# Shaping a minibinder against a DUF488 protein

The starting design is an 88-residue helical minibinder that lies against a largely loop-built surface of a DUF488 domain-containing protein from Pseudomonadota.

Target: MKTSYFAKYKNGDGAISIATYPPRYLRGKIVSYPPLAPQFNFRIPYDEYVVKYQEQLSKLDPQKVWDDLHQLANGAEPVLLCYEAPPFDKVNFCHRFMAAEWLEKELGAKIIEWTPNTYQYKDWK

Starting binder: MSLKELEEYEEMLDELEDMAEDGKISAKQAKKALKQIVKMAMKAAPEYKKYLKRLLQRIDREESDDAEDYIQFIHIMDEFVYDAKQNQ

Co-folded model of the target and the binder:
Amino acid sequence: MKTSYFAKYKNGDGAISIATYPPRYLRGKIVSYPPLAPQFNFRIPYDEYVVKYQEQLSKLDPQKVWDDLHQLANGAEPVLLCYEAPPFDKVNFCHRFMAAEWLEKELGAKIIEWTPNTYQYKDWK
Amino acid sequence: MSLKELEEYEEMLDELEDMAEDGKISAKQAKKALKQIVKMAMKAAPEYKKYLKRLLQRIDREESDDAEDYIQFIHIMDEFVYDAKQNQ
Repeated sequence: MKTSYFAKYKNGDGAISIATYPPRYLRGKIVSYPPLAPQFNFRIPYDEYVVKYQEQLSKLDPQKVWDDLHQLANGAEPVLLCYEAPPFDKVNFCHRFMAAEWLEKELGAKIIEWTPNTYQYKDWK
Repeated sequence: MSLKELEEYEEMLDELEDMAEDGKISAKQAKKALKQIVKMAMKAAPEYKKYLKRLLQRIDREESDDAEDYIQFIHIMDEFVYDAKQNQ
């Protein structure tokens, strides 16, 4: 399983949106997984955001989330997508890293941010 | 903001994204245009000022020489505009 962001991951294979609203060009086209999208006002400061998102994750079964994501990816490796490009800090943050850390901690999984060096950007058009 | 204003933002964001993808503007031009759009939104929607100020900080810190590296912020603004339309 990997993470990335909409402006970078253009292949579509295994792409799963965990944003509250996917970008307009992908609406009705991208598979979404709402349980990992923020279920609260996500336009709040980092310290509040972390608390609310960790509370949301605490109510989920990590094995069920994992199985659901692999089913939605339909044989591809799941790639969890939202908006923000790394590096992250208190000004620039994304819940996809919090979700990835949670799955790693709960399941012993290894989840990495997808990079262009793995796939040539233009080869995906 | 009005629905007409929100649709005008969508058009500006689409045009800026197209120009960045097509190599028709520099990174410096993309950054400047994007900062202007966010500042206009801050003035038009003061209830979102804290959020948009944080976004402006992130844009201002971006030092890439590639105009396409600013598309993430265009997408973030697109989500903001869509959410604002839902709260009309």

The binder's fourth helix runs across the target's Tyr21, Phe42 and Tyr83. Its third helix meets Arg43 and the loop around Val91, while its first reaches Arg24. Every structure and binding outcome here is computed rather than measured.

## The Arg24 edge and the fourth helix

The first mutant combines aspartate 14 to glutamate, arginine 61 to histidine, aspartate 69 to glutamate and glutamine 86 to isoleucine. The original residues respectively pair with the target's Arg24, pair with Asp89, graze Lys8 and graze Tyr21. True or false: these substitutions weaken binding.

Prediction: false; binding barely shifts. Both original salt bridges disappear, but Glu69 pairs with the target's Lys8 and Ile86 rests on Tyr21. Gains and losses may cancel.

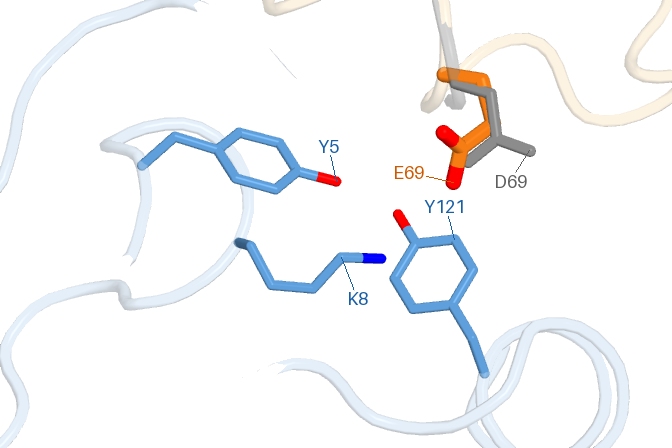
Aspartate 69 to glutamate near target Tyr5, Lys8 and Tyr121, with the old side chain gray, the new orange and target residues blue. Dashes in these pictures mark polar contacts in a single prediction; a bond that most other predictions lack is treated as absent in the text.

The binder's Glu10 leans on the target's Arg24 and makes a backbone hydrogen bond with it. What does glutamate 10 to tryptophan do to complex formation?

Prediction: essentially nothing. The ring also leans on Arg24, without the hydrogen bond, suggesting that extra bulk earns little here.

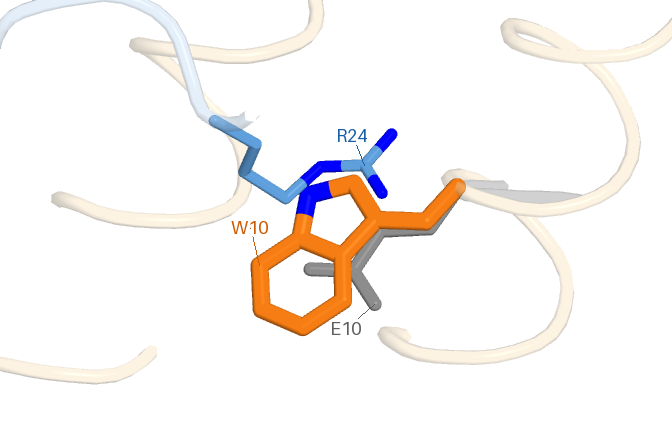
Glutamate 10 to tryptophan beside target Arg24.

The binder's Asp69 only brushes the target's Lys8. Does aspartate 69 to glutamate, alone, tighten binding?

Prediction: no, it is essentially unchanged. The longer acid forms a salt bridge with Lys8, but competition from water may cancel the benefit.

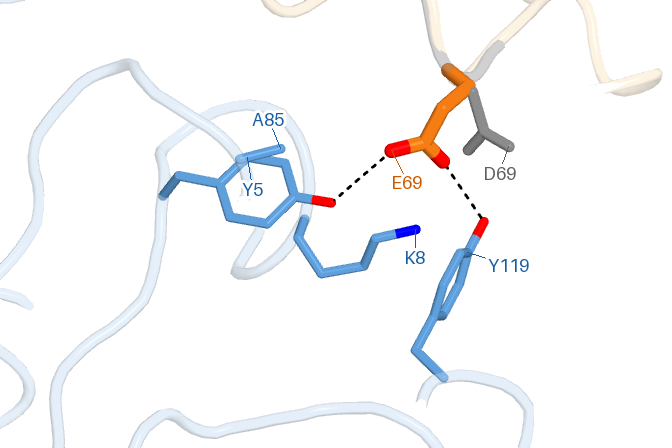
Aspartate 69 to glutamate near target Tyr5, Lys8, Ala85 and Tyr119.

The binder's Gln72 touches the target's Ala85 and hydrogen-bonds to its backbone. Would you expect glutamine 72 to valine to destabilise the complex?

Prediction: no, stability likely holds. Valine nestles against the target's Tyr5, Glu84 and Ala85, perhaps making up for the lost bond.

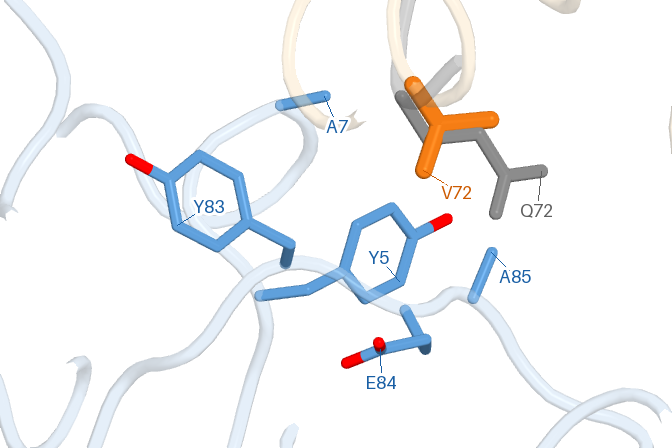
Glutamine 72 to valine near target Tyr5, Glu84 and Ala85.

Now take tyrosine 51 to glutamine, glutamate 68 to phenylalanine, glutamine 72 to isoleucine and aspartate 83 to phenylalanine. The originals respectively contact the target's Arg43, Tyr121, Ala85, and both Tyr21 and Arg43. How does this mutant compare with the current lead, still the starting design?

Prediction: it binds far more weakly, with no reliable placement on the target. Removing several polar contacts together may be too much, but no single substitution can be blamed.

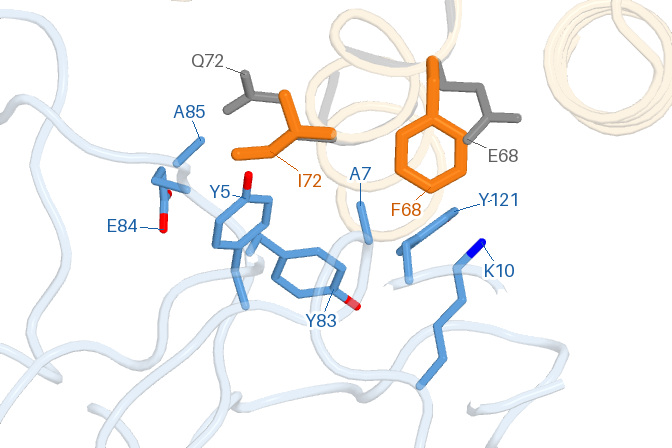
Glutamine 72 to isoleucine and glutamate 68 to phenylalanine, laid onto the earlier pose near target Ala85 and Tyr121.

## Around Tyr21 and Arg43

The binder's Asp78 pairs with the target's Arg24, Phe80 skims Arg43, Tyr82 lies against Tyr21 and Arg27, and Asp83 bonds to Tyr21 and Arg43. Would aspartate 78 to tryptophan, phenylalanine 80 to tyrosine, tyrosine 82 to glutamate and aspartate 83 to tryptophan improve the binder?

Prediction: probably not; it looks far worse. Glu82 gains a salt bridge to the target's Arg27, but Trp78 leaves Arg24 for Pro23 and Tyr25, and Trp83 keeps only its packing. Crowding is possible, though the cause is not isolated.

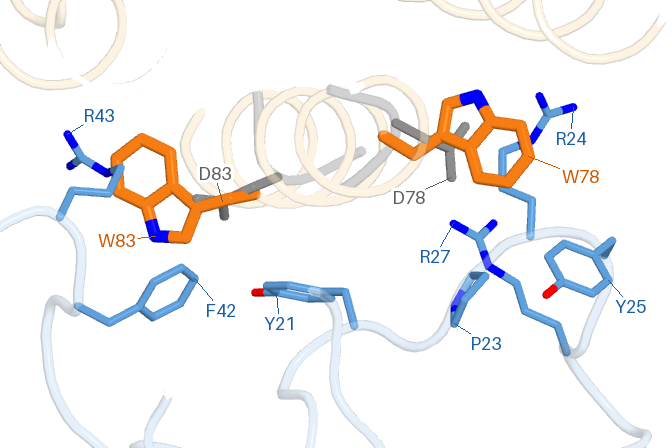
Aspartate 78 to tryptophan and aspartate 83 to tryptophan near target Tyr21, Arg24, Tyr25 and Arg43.

The binder's Asp83 hydrogen-bonds to the target's Tyr21 and salt-bridges to Arg43. True or false: aspartate 83 to phenylalanine, alone, weakens binding.

Prediction: false; it hardly moves. The ring lies against both residues, apparently compensating for the polar bonds. This substitution alone therefore cannot explain the earlier collapse.

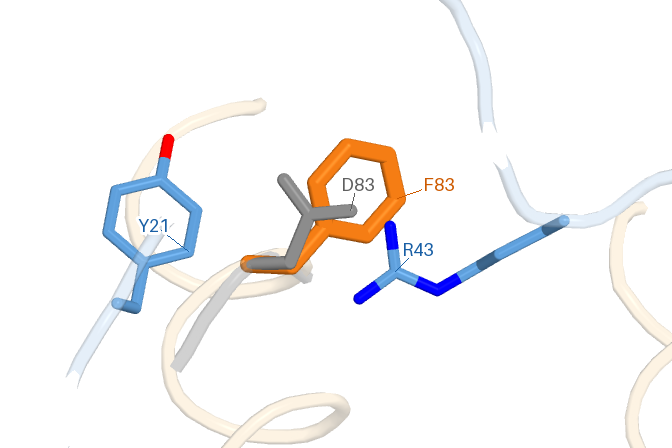
Aspartate 83 to phenylalanine beside target Tyr21 and Arg43.

The binder's Phe80 makes only glancing contact with the target's Arg43. How does phenylalanine 80 to arginine affect complex formation?

Prediction: it is strongly disfavoured. Arg80 touches the target's Phe42 but brings positive charge near Arg43. Repulsion could be responsible, as could losing a ring that supports the binder's fold.

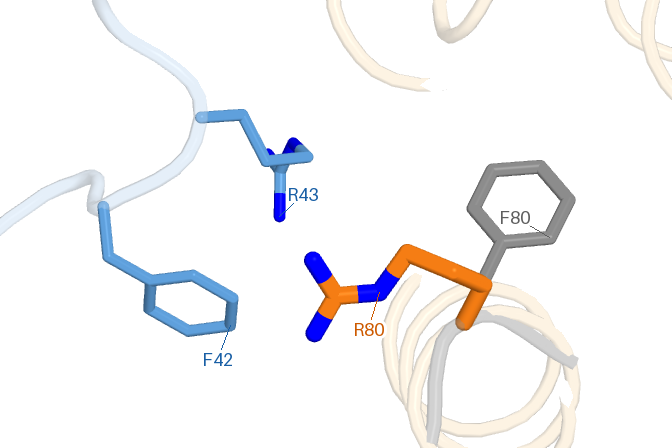
Phenylalanine 80 to arginine near target Phe42 and Arg43.

## From the rim to Glu84 and Tyr83

Return to the binder's Glu10, resting on the target's Arg24. Does glutamate 10 to leucine bind more tightly than the current lead?

Prediction: no, about the same. Both packing and backbone hydrogen bond survive, so the charge seems dispensable, as it did with tryptophan.

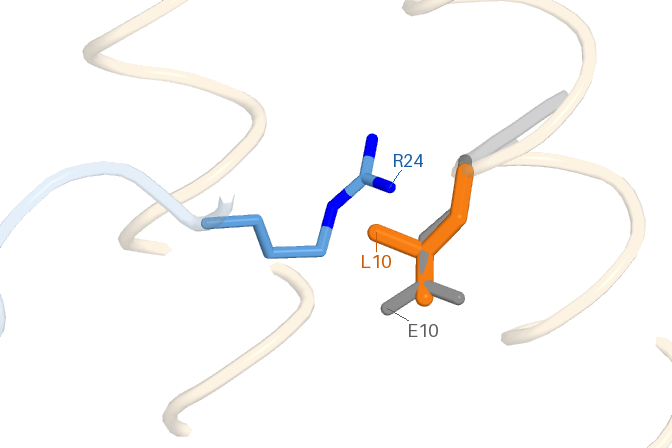
Glutamate 10 to leucine beside target Arg24.

The binder's Glu62 sits in a loop, without lasting target contact. Would you expect glutamate 62 to lysine to destabilise the complex?

Prediction: no, it is likely stabilised, and this mutant becomes the current lead. Lys62 makes no lasting contact either, although the binder's Arg54 now touches the target's Pro45 and Ile76 touches Glu84. The charge reversal may act indirectly.

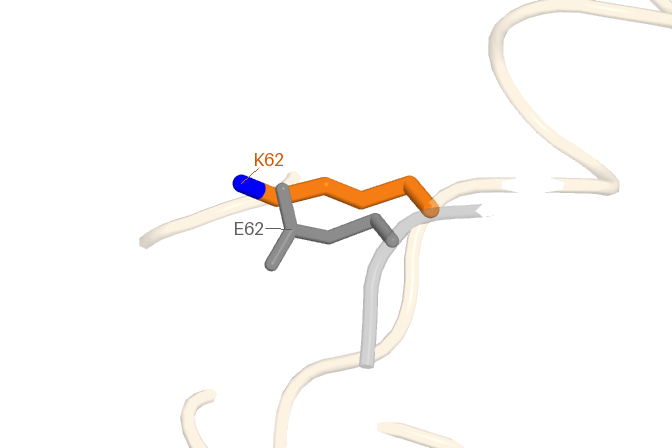
Glutamate 62 to lysine, with no target residue close enough to draw.

In this lead, the binder's Arg58 pairs with the target's Glu84, touches Val91 and hydrogen-bonds to Asn92. How does the arginine 58 to phenylalanine mutant bind by comparison?

Prediction: far more weakly. Of those partners, Phe58 touches only Asn92. A broad, rigid ring probably fits this spot poorly.

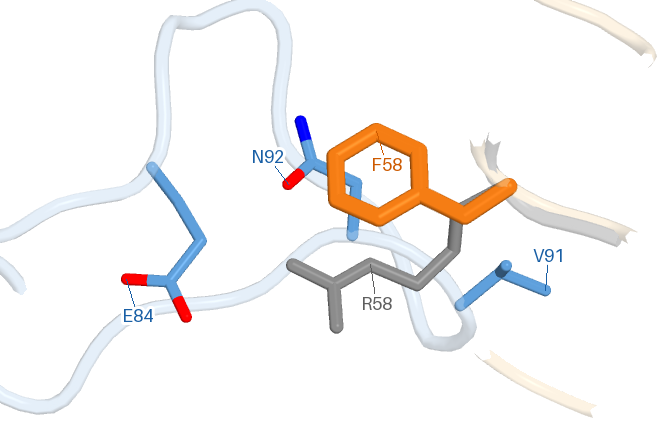
Arginine 58 to phenylalanine near target Glu84, Val91 and Asn92.

The binder's His75 sits against the target's Ala7, Tyr25 and Tyr83. Would histidine 75 to glutamine make the binder better?

Prediction: probably, yes, and it joins Lys62 in the current lead. Gln75 retains only the target's Tyr83, so the contacts do not explain the gain. A flexible amide may simply fit more comfortably.

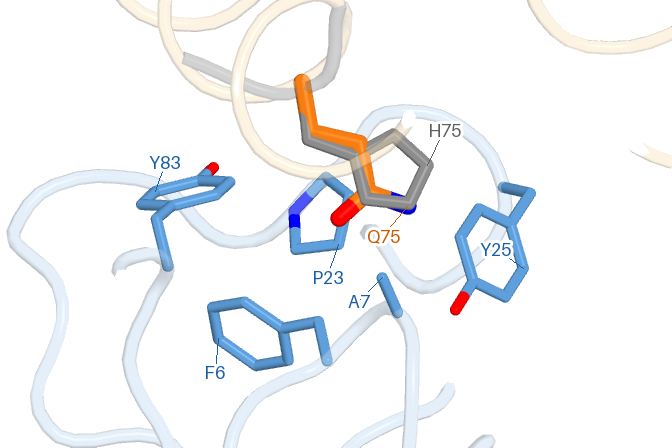
Histidine 75 to glutamine near target Ala7, Tyr25 and Tyr83.

## Across the central face and the third helix

Consider aspartate 14 to glutamine, glutamate 17 to asparagine, tyrosine 51 to leucine and glutamate 79 to arginine. The originals respectively pair with the target's Arg24, graze Tyr25, touch Arg43, and bond to Tyr21's backbone while touching Tyr83. True or false: this mutant binds more weakly.

Prediction: true, by a wide margin, and no convincing pose emerges. Stripping acids and adding arginine opposite an arginine-rich surface is a plausible cause, though losing the binder's Tyr51 may also matter.

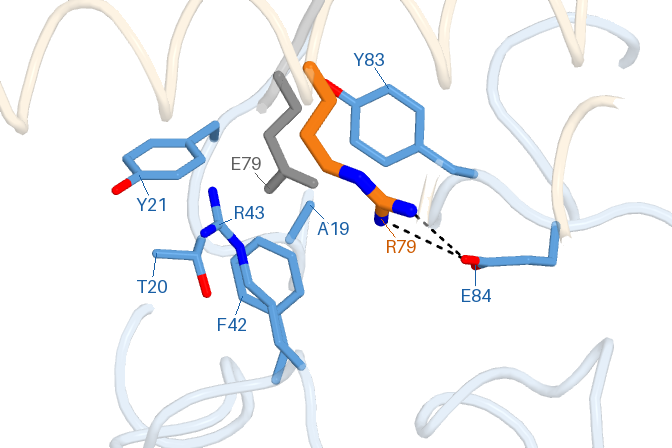
Glutamate 79 to arginine near target Tyr21, Phe42, Arg43 and Tyr83.

The binder's Arg58 still engages the target's Glu84, Val91 and Asn92. What does arginine 58 to valine do to complex formation?

Prediction: it is largely unaffected. Valine gives up the polar bonds but touches Val91 and Asn92. This suggests that phenylalanine's trouble was shape more than lost charge.

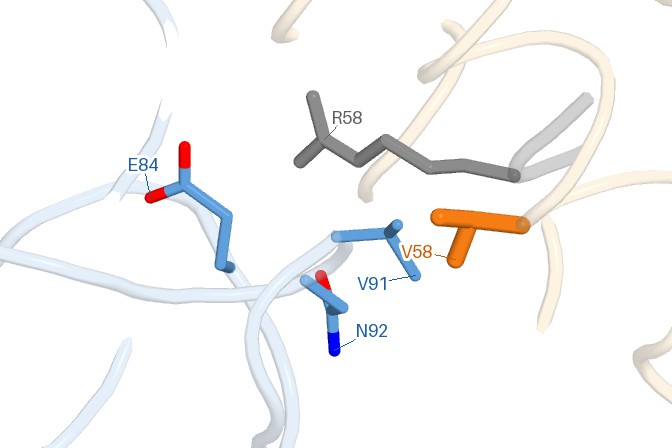
Arginine 58 to valine near target Glu84, Val91 and Asn92.

Next come tyrosine 48 to glutamate, lysine 50 to phenylalanine, arginine 58 to lysine and aspartate 83 to tyrosine. In the current lead, Tyr48 and Lys50 lack steady target contacts, Arg58 pairs with the target's Glu84, and Asp83 bonds to Tyr21 and Arg43. Does this mutant bind more tightly?

Prediction: yes, and all four substitutions carry forward. Glu48 pairs with the target's Arg43, Phe50 covers Ile44 and Pro45, and Lys58 preserves the Glu84 bridge. The binder's Tyr83 packs against the target's Tyr21, Phe42 and Arg43, hydrogen-bonding to the last. Added nonpolar packing and charge pairing plausibly help, but the credit cannot be divided.

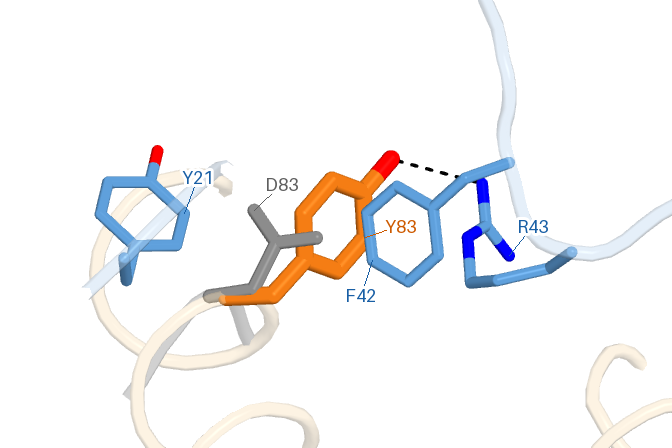
Aspartate 83 to tyrosine near target Tyr21, Phe42 and Arg43.

The binder's Gln57 grazes the target's Val91, Lys58 pairs with Glu84, Ile76 touches the target's Tyr83 and Glu84, and the binder's Tyr83 spans Tyr21, Phe42 and Arg43. Would you expect glutamine 57 to isoleucine, lysine 58 to arginine, isoleucine 76 to threonine and tyrosine 83 to serine to destabilise the complex?

Prediction: yes, it is likely destabilised, so the lead stands. Ile57 adds little, Arg58 misses the target's Glu84, and Thr76 scarcely reaches the target's Tyr83. Ser83 keeps the hydrogen bond but loses Phe42. Thinner packing may explain the decline.

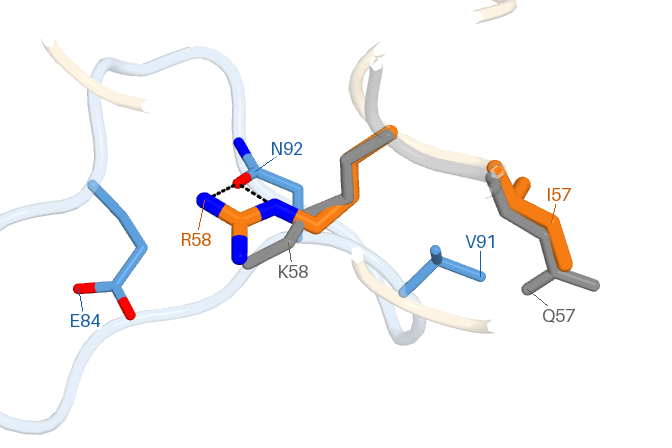
Lysine 58 to arginine and glutamine 57 to isoleucine near target Glu84, Val91 and Asn92.

## What the target asks of a binder

The best design carries Glu48, Phe50, Lys58, Lys62, Gln75 and Tyr83. It is predicted to bind far better than the start, with a confidently modelled interface.

Best binder: MSLKELEEYEEMLDELEDMAEDGKISAKQAKKALKQIVKMAMKAAPEEKFYLKRLLQKIDRKESDDAEDYIQFIQIMDEFVYYAKQNQ

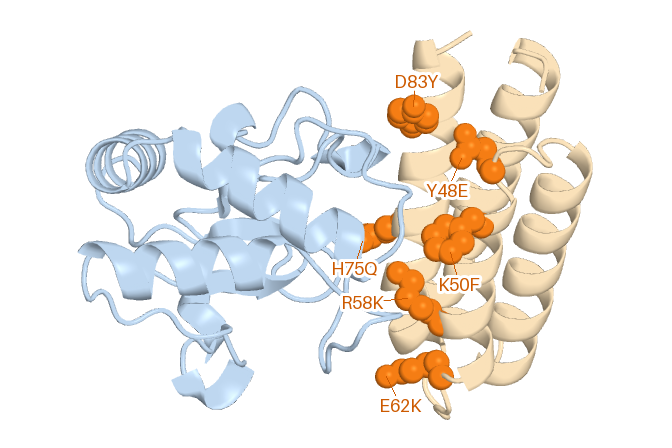
The final complex, with the target pale blue, the binder pale orange and substituted side chains as orange spheres.

The predictions favour aromatic side chains at binder positions 50, 51, 82 and 83, covering the target's Tyr21 and its stretch from Phe42 to Pro45, with Ile76 against the target's Tyr83. Acids at binder positions 14, 48 and 78 meet the target's arginines, while Glu79 and Arg54 hold its backbone. Lys58 and Arg61 answer the target's Glu84 and Asp89. Much of this pattern rests on contacts and grouped substitutions; only Lys62 and Gln75 show predicted gains on their own.

Binder positions 10, 69 and 72 tolerate the single changes tried. The predictions argue against phenylalanine at 58 and arginine at 80 and, less specifically, against stripping several acids together or shrinking the side chains at 76 and 83.